# Reading a Cupin Surface: A Case Study in Helical Recognition

One arginine stands out on this patch of the target, a cupin domain-containing protein: it is the only positively charged target side chain that the starting binder engages. Around it lie glycines, valines, a proline, a cysteine and two acidic residues. Cupins are known for their barrel-like fold of β-strands. The binder is a minibinder of 91 residues, built from helices. Every structure and every binding outcome described here was computed; nothing was measured.

Target sequence: MGTLNPCPSRRWAGPSGDAIIAPDGSKVQLVLTDEHGATRCSVVEVTIERGETSRPVRHRTVEEAWYVLSGAGEVWRCPPGIAAVEVSPVPVVSGDALVIPTGWGFQFRACAGSDLRFVCVTMPAWPGMDEAVDLPKGGLGEPTLAPPEANPGVGPQ

Starting binder sequence: SRLSKEEAEERARGMVALVTSKAEETGDEEELKSYGQQLRRELGLDASRVKALVEVSRKQMEEKGKPTKADERAYKALQELAEEAEEEEAQ

The predicted pose of the binder on its target:
Amino acid sequence: MGTLNPCPSRRWAGPSGDAIIAPDGSKVQLVLTDEHGATRCSVVEVTIERGETSRPVRHRTVEEAWYVLSGAGEVWRCPPGIAAVEVSPVPVVSGDALVIPTGWGFQFRACAGSDLRFVCVTMPAWPGMDEAVDLPKGGLGEPTLAPPEANPGVGPQ
Amino acid sequence: SRLSKEEAEERARGMVALVTSKAEETGDEEELKSYGQQLRRELGLDASRVKALVEVSRKQMEEKGKPTKADERAYKALQELAEEAEEEEAQ
């Protein structure tokens, strides 16, 4: 076939494979990548377990849009050059959506009573392991999640 | 446009979970009250919606049978928030 396949004609099976650990320590399952015909974005499902707090990071090139599937938590998003203490986290519950603009610091946590799950769309498509930059401090205190192990899977977040 | 009943219930359970989680984190009653006020502002909750959260909290404690101190503090904080919301709307 000499032309692009614009999309498979069959329904998607949803997230597949084992969860990958993102640079911020959250669990990520791939949903749509270039293997599925997505050329300008990636789509993943992110899970952070109850009581856990992500590592604060920023992204070099990627903007993210989130849509909360279930649970509740808090999200801190901070413009470049603004001190972490100047920005308060905001609560999120299922059905809420937000954007992480490129270059902004972000950190999130699940409340003690429920896992937080959301769809995350990266724009552009996730470029790889150099994208995330660790921050020394976020707005939600010390992270509880470990960074990915040596040889982690590839995945956006 | 409007949430299904199932979606609204899931959101309400999440909001109660946030208040309960805050109650577990802090013993400071003013901090808990302030958090409830933040939730109301950020999520756009009118008095009717806050009263619905009070009922979700109560039902969850009944289902649990042995509520924790945090469960009870969250319930009371939500009741006070509902009273505040009603007073504001009456003015």

## The starting interface

The arginine is target Arg109, and binder Glu25 met it with a salt bridge. Glu25 lies on the binder's first helix, which supplied most of the interface. On the same helix, Glu10 hydrogen-bonded to the backbone of target Gly71. Arg11 packed on Val93, hydrogen-bonded to the backbone of Ser94 and formed a salt bridge with Asp96. Met15 also packed on Val93, Leu18 lay against Ala72 and Gly73, and Ser21 packed on Cys111 while hydrogen-bonding to the backbone of Ala112.

The second helix added Tyr35, hydrogen-bonded to target Glu74, and Gln38, hydrogen-bonded to the backbone of Pro89. Leu39 and Glu42 both packed on Pro91.

## The first helix along Gly71 and Val93

The first variant combined Glu10 to Arg, Thr20 to Phe and Glu42 to Ala. Its predicted target affinity was far lower than that of the running best, here the starting design. Arg10 exchanged the Gly71 bond for one to Ser94, Ala42 only grazed Pro91, and Phe20 found no steady contact. The unchanged Arg11 and Met15 lost their listed contacts, perhaps because a second positive charge beside Arg11 disturbed this end of the helix.

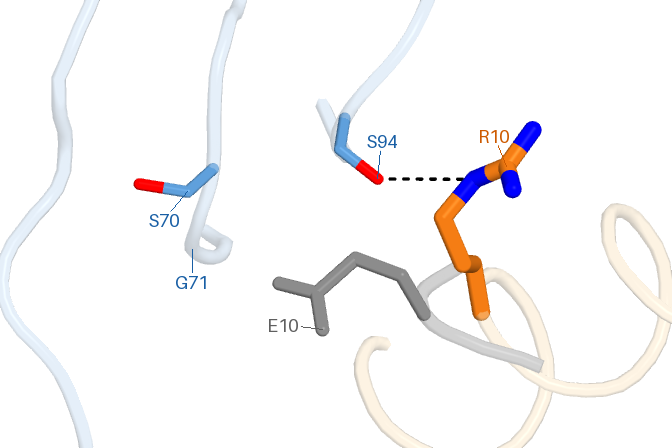
Glu10 to Arg near target Ser70, Gly71 and Ser94, with the old side chain in gray, the new one in orange and the target's residues in blue. Dashes in these pictures mark polar contacts in a single prediction; only those that persist from model to model count as bonds in the text.

Next came Glu10 to Gln, Met15 to Tyr, Leu18 to Met and Gln38 to Glu. When these substitutions were introduced into the running best, predicted binding declined sharply. The model gave no reliable placement for the variant, so the fate of each contact is unknown. Tyrosine's larger, more polar side chain may have suited Val93 less well than methionine.

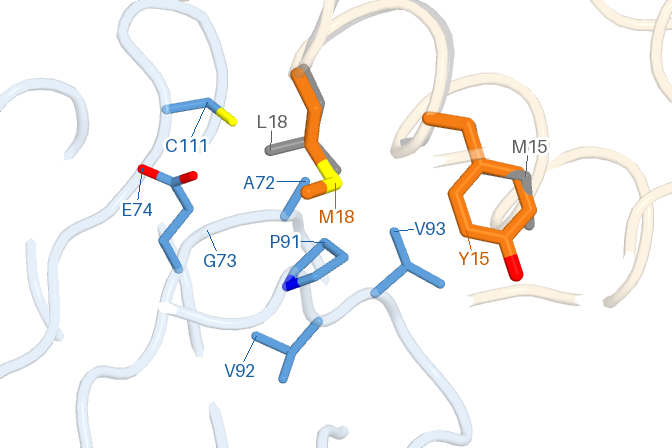
Leu18 to Met and Met15 to Tyr, shown with target residues including Ala72, Gly73, Pro91 and Val93.

Another variant carried Glu10 to Lys, Arg11 to Tyr, Gln38 to Leu and Glu42 to Ser. Once these were introduced, the modelled interaction weakened greatly, again without a trustworthy pose. Tyr11 could not have replaced arginine's charge opposite Asp96, a likely part of the loss.

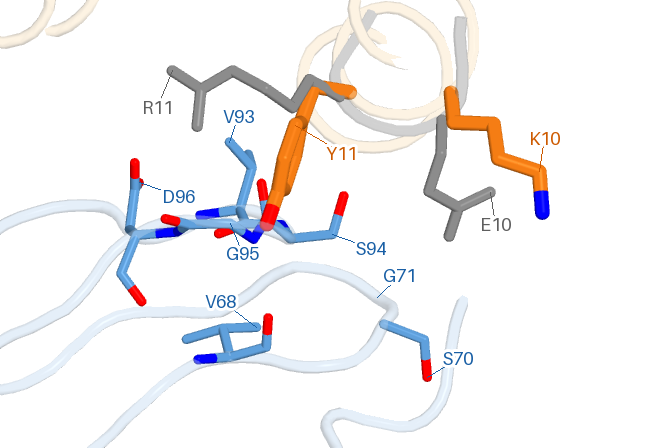
Arg11 to Tyr and Glu10 to Lys, laid onto the earlier design's pose, near target Gly71, Val93, Ser94 and Asp96.

## Arg11 and the second helix

Arg11 to Ser was then joined by Glu24 to Tyr, Glu42 to Pro and Leu43 to Phe. A binder edited this way was expected to bind far less strongly. Glu24 had only brushed Ala112, and Leu43 only Pro91 and Asp96, whereas Arg11 had been a major contact. Serine is short and uncharged, so it probably could not span the same ground, though the uncertain pose leaves this open.

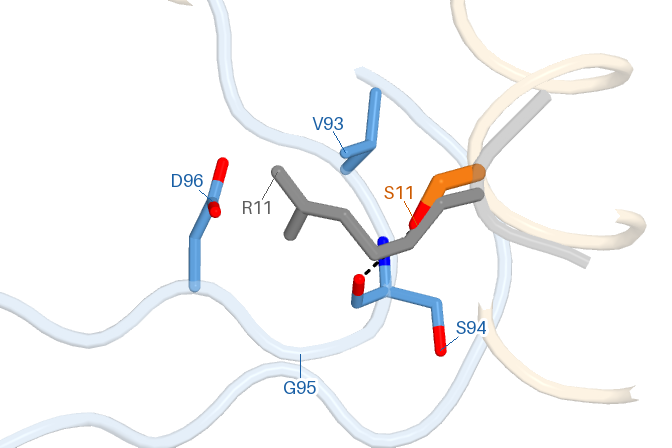
Arg11 to Ser near target Val93, Ser94, Gly95 and Asp96.

A related variant brought together Arg11 to Tyr, Glu24 to Tyr and Glu42 to Met. Its predicted affinity was far below that of the running best. No dependable interface was modelled; the loss of positive charge facing Asp96 is again a plausible contributor, but the three changes cannot be separated.

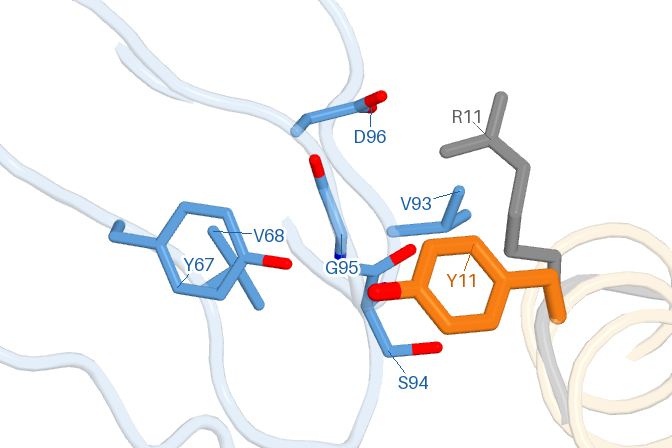
Arg11 to Tyr, laid onto the earlier design's pose, near target Val93, Ser94 and Asp96.

The following variant left Arg11 alone and changed Glu7 to Gly, Glu10 to Tyr, Gln38 to Glu and Leu39 to Pro. With these in the running best, predicted binding fell steeply. Glu7 had made only slight contact with Ser94, but Leu39 had packed on Pro91 from within the second helix. Proline fits poorly inside a helix, which may help explain why no convincing pose emerged.

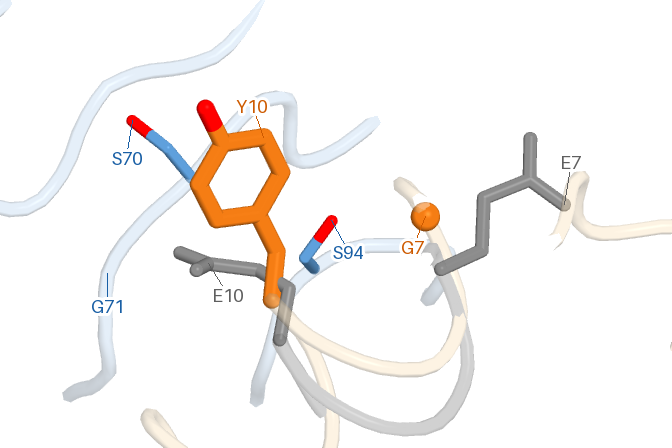
Glu10 to Tyr and Glu7 to Gly near target Ser70, Gly71 and Ser94.

Arg11 to Lys, Gln38 to Ile, Glu42 to Ser and Glu87 to Lys were tried together. The predicted interaction became much weaker. Here the contacts were legible: Lys11 still packed on Val93 but lost both the Ser94 bond and the Asp96 salt bridge, so positive charge alone apparently did not suffice. Ile38 made no steady contact, while Ser42 kept its packing on Pro91. Residue 87 lay away from the target before and after.

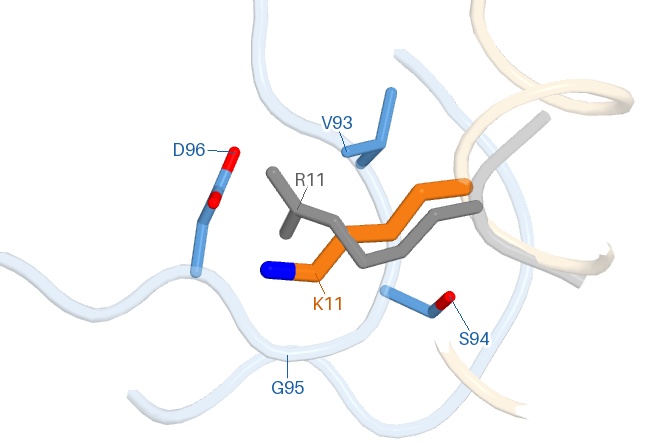
Arg11 to Lys near target Val93, Ser94, Gly95 and Asp96.

## Around Pro91

Glu25 to Leu, Leu39 to Ile, Glu42 to Met and Leu43 to Met formed the next variant. It was predicted to bind about as strongly as the running best, which therefore stayed unchanged. Leu25 gave up the salt bridge with Arg109, and Ile39 merely skimmed Pro91. Met42, however, packed on Val90 and Pro91, Met43 on Pro91 and Val93, and the unchanged Ala17 and Leu18 gained contact with Cys111, Leu18 also reaching Pro91. This added apolar contact may have offset the lost charge pairing.

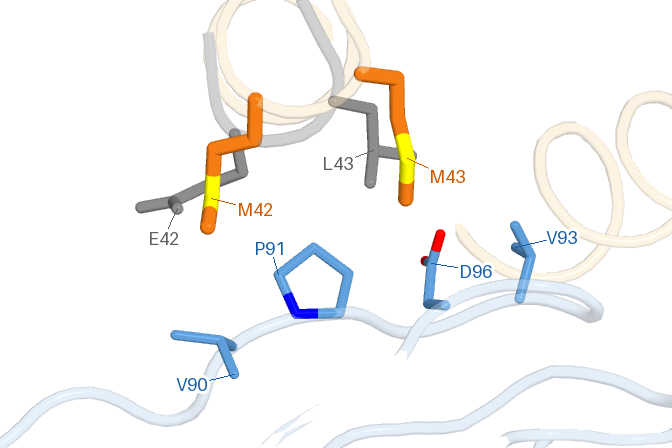
Glu42 to Met and Leu43 to Met near target Val90, Pro91, Val93 and Asp96.

A variant with Glu10 to Asp, Arg11 to Ile and Glu25 to His had a far lower predicted affinity than the running best. Its pose was too uncertain to read. Isoleucine could still offer Val93 an apolar surface, but it has no charge for Asp96, which may have mattered.

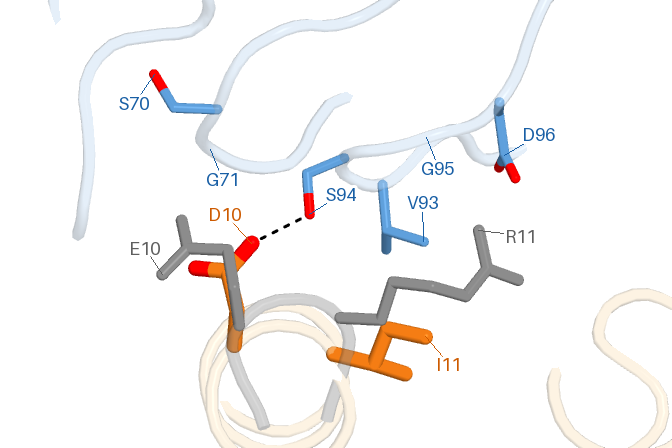
Arg11 to Ile and Glu10 to Asp near target Gly71, Val93, Ser94 and Asp96.

Arg11 to Met, Glu24 to Lys and Leu39 to Phe came next. Introduced into the running best, they made predicted binding decline severely. Methionine is long and flexible but uncharged, so length without charge was perhaps inadequate at position 11; bulky Phe39 opposite Pro91 cannot be excluded as a cause.

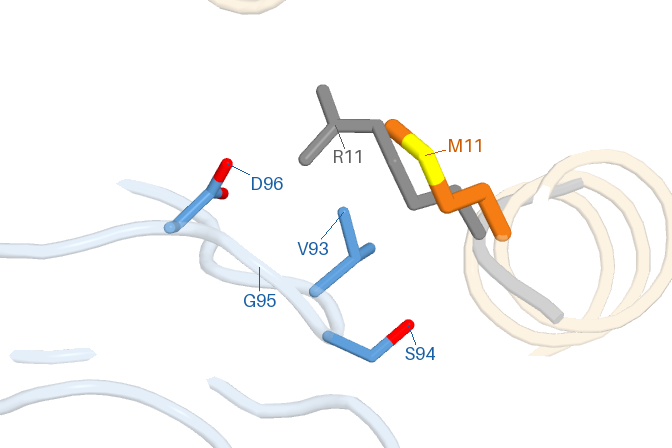
Arg11 to Met near target Val93, Ser94, Gly95 and Asp96.

Leu3 to Phe, Glu42 to Val, Leu43 to His and Glu72 to Lys were then combined. The modelled interaction strengthened, and all four substitutions were carried forward. His43 packed on Pro91 and hydrogen-bonded to Asp96, where leucine had made only slight contact. Gln38 also gained packing on Pro91, although Val42 touched that proline only lightly and Glu10 lost its bond to Gly71. Histidine's polar, aromatic ring plausibly suited this mixed spot; residues 3 and 72 had no steady contact.

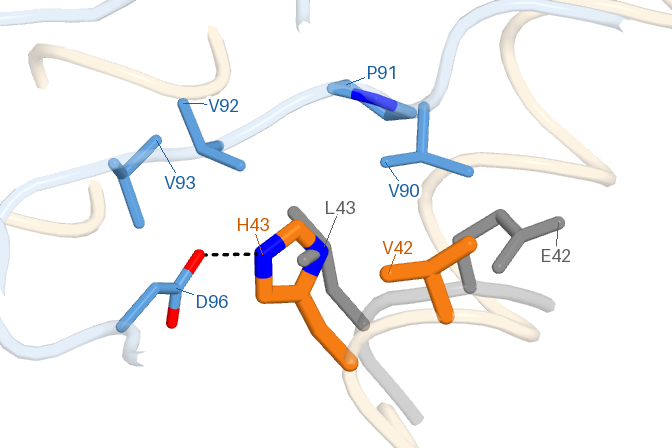
Leu43 to His and Glu42 to Val near target Val90, Pro91, Val93 and Asp96.

To this new running best were added Leu39 to Val, Arg49 to Glu, Ala82 to Leu and Glu83 to Lys. The edited binder was predicted to bind more strongly, so these four also stayed. Val39 still packed on Pro91, and the other three positions remained clear of the target. The contacts do not explain the gain.

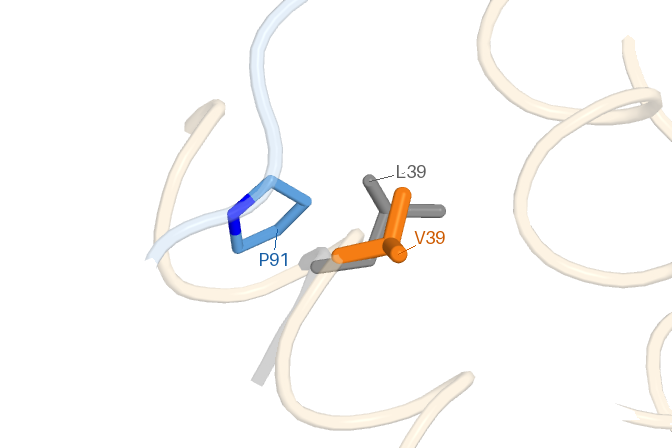
Leu39 to Val near target Pro91.

## The first helix and its leading loop

Glu10 to Phe, Arg11 to Tyr, Ser21 to Gln and Tyr35 to Met were tested on the updated design. Predicted affinity was far lower than the running best's. By then Glu10 made only slight contact, but Arg11, Ser21 and Tyr35 all held substantial ones. Met35 could not supply tyrosine's hydroxyl to Glu74, one possible loss among several in a variant without a credible pose.

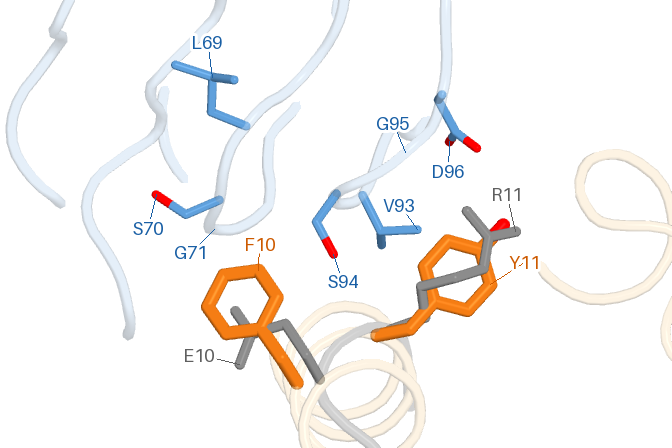
Arg11 to Tyr and Glu10 to Phe, laid onto the earlier design's pose, near target Gly71, Val93, Ser94 and Asp96.

Ala12 to Leu, Arg13 to Glu and Ser48 to Ala made up another variant. Its predicted binding held steady, and the running best was retained. None of these positions touched the target steadily before or after, which fits the lack of change.

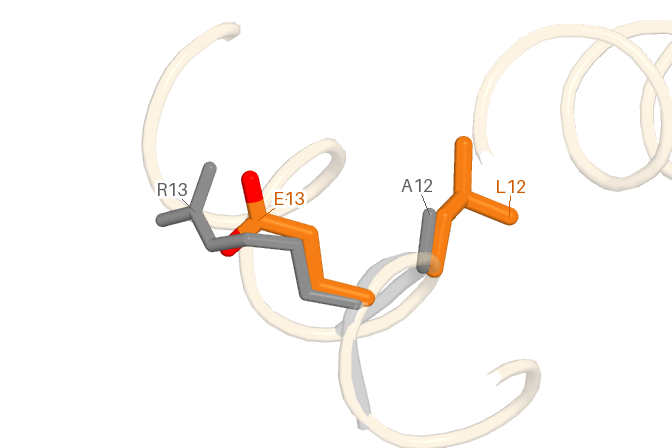
Ala12 to Leu and Arg13 to Glu, with no target residue close enough to be drawn.

Glu10 to Ser, Ser21 to Leu, Lys22 to His and Glu24 to Phe followed. The predicted interaction weakened, though less drastically than in the variants lacking a dependable pose. Ser10 bonded to Ser94 and His22 to Glu74, and Leu18 gained packing on Cys111. Leu21 kept its packing on Cys111 but, having no hydroxyl, lost the bond to Ala112's backbone, a possible cost.

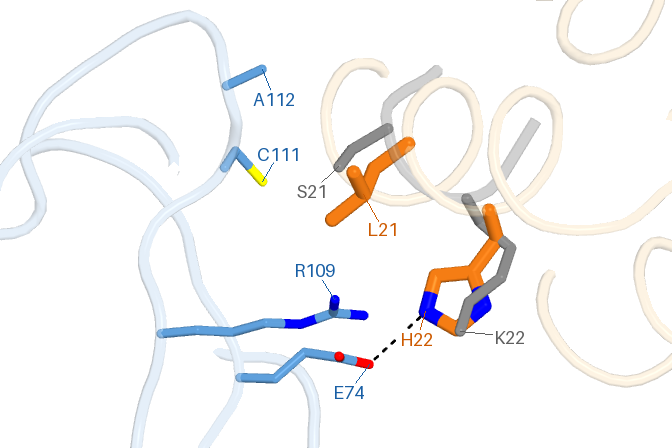
Ser21 to Leu and Lys22 to His near target Glu74, Arg109, Cys111 and Ala112.

Ser4 to Thr, Lys5 to Pro and Ala12 to Leu were introduced together. This binder was predicted to bind more strongly than the running best, and all three substitutions were kept. None touched the target steadily. Instead, the unchanged Arg2 gained hydrogen bonds to Tyr67 and the backbone of Gly95, and Phe3 packed on Gly95, while His43 lost its packing on Pro91. The new loop contacts may account for the gain, but no single substitution can be credited.

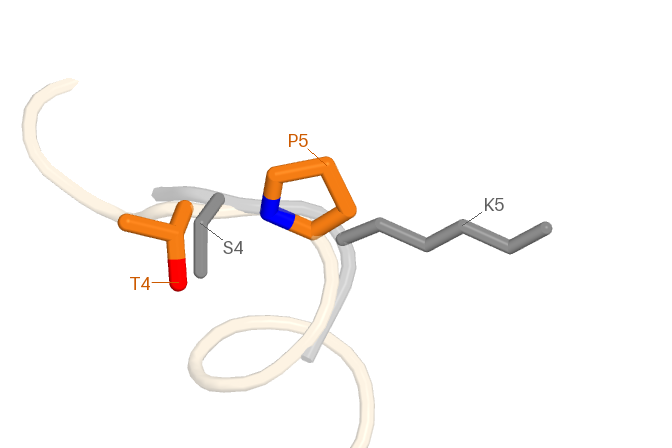
Ser4 to Thr and Lys5 to Pro, with no target residue close enough to be drawn.

That variant was the overall best, with predicted binding far stronger than the starting design's.

Final binder sequence: SRFTPEEAEERLRGMVALVTSKAEETGDEEELKSYGQQVRRVHGLDASEVKALVEVSRKQMEEKGKPTKADKRAYKALQELLKEAEEEEAQ

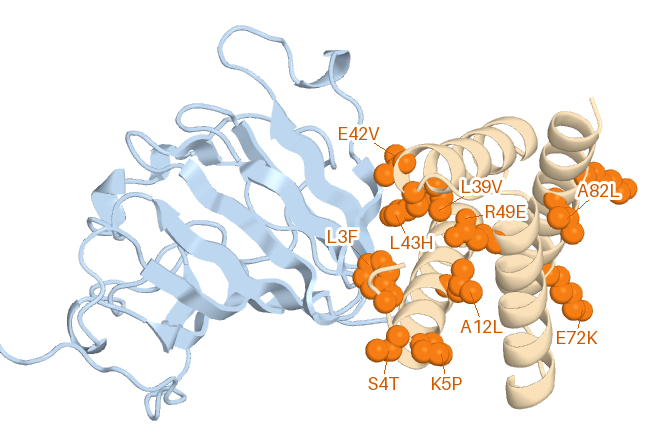
The whole final complex, with the target in pale blue, the binder in pale orange and the side chains that differ from the start as orange spheres.

## What this site asks of a binder

The predictions favor arginine at position 11, where it can serve Val93, Ser94 and Asp96 together. Serine, tyrosine, lysine, isoleucine and methionine all appeared there in much weaker variants, though never alone. Beside it, apolar Met15 and Leu18 suit Val93 and the Ala72–Gly73 strand. A small hydroxyl-bearing residue at 21 suits Cys111 and Ala112; glutamine and leucine both accompanied losses.

On the second helix, Tyr35 and Gln38 offer polar groups to Glu74 and the Pro89 backbone. Near Pro91, valine at 39 and 42 and histidine at 43 belong to the best design, with His43 also reaching Asp96. Proline at 39 or 42 and phenylalanine at 39 are best avoided, but their individual costs were not isolated. In the leading loop, Arg2 and Phe3 can extend the interface to Tyr67 and Gly95.

Two positions remain unsettled. Glu25 pairs sensibly with Arg109, yet a variant with leucine there held its predicted strength. Replacements of Glu10 always accompanied weaker predictions, yet its bond to Gly71 disappeared in an improved design. Neither contact should be treated as indispensable.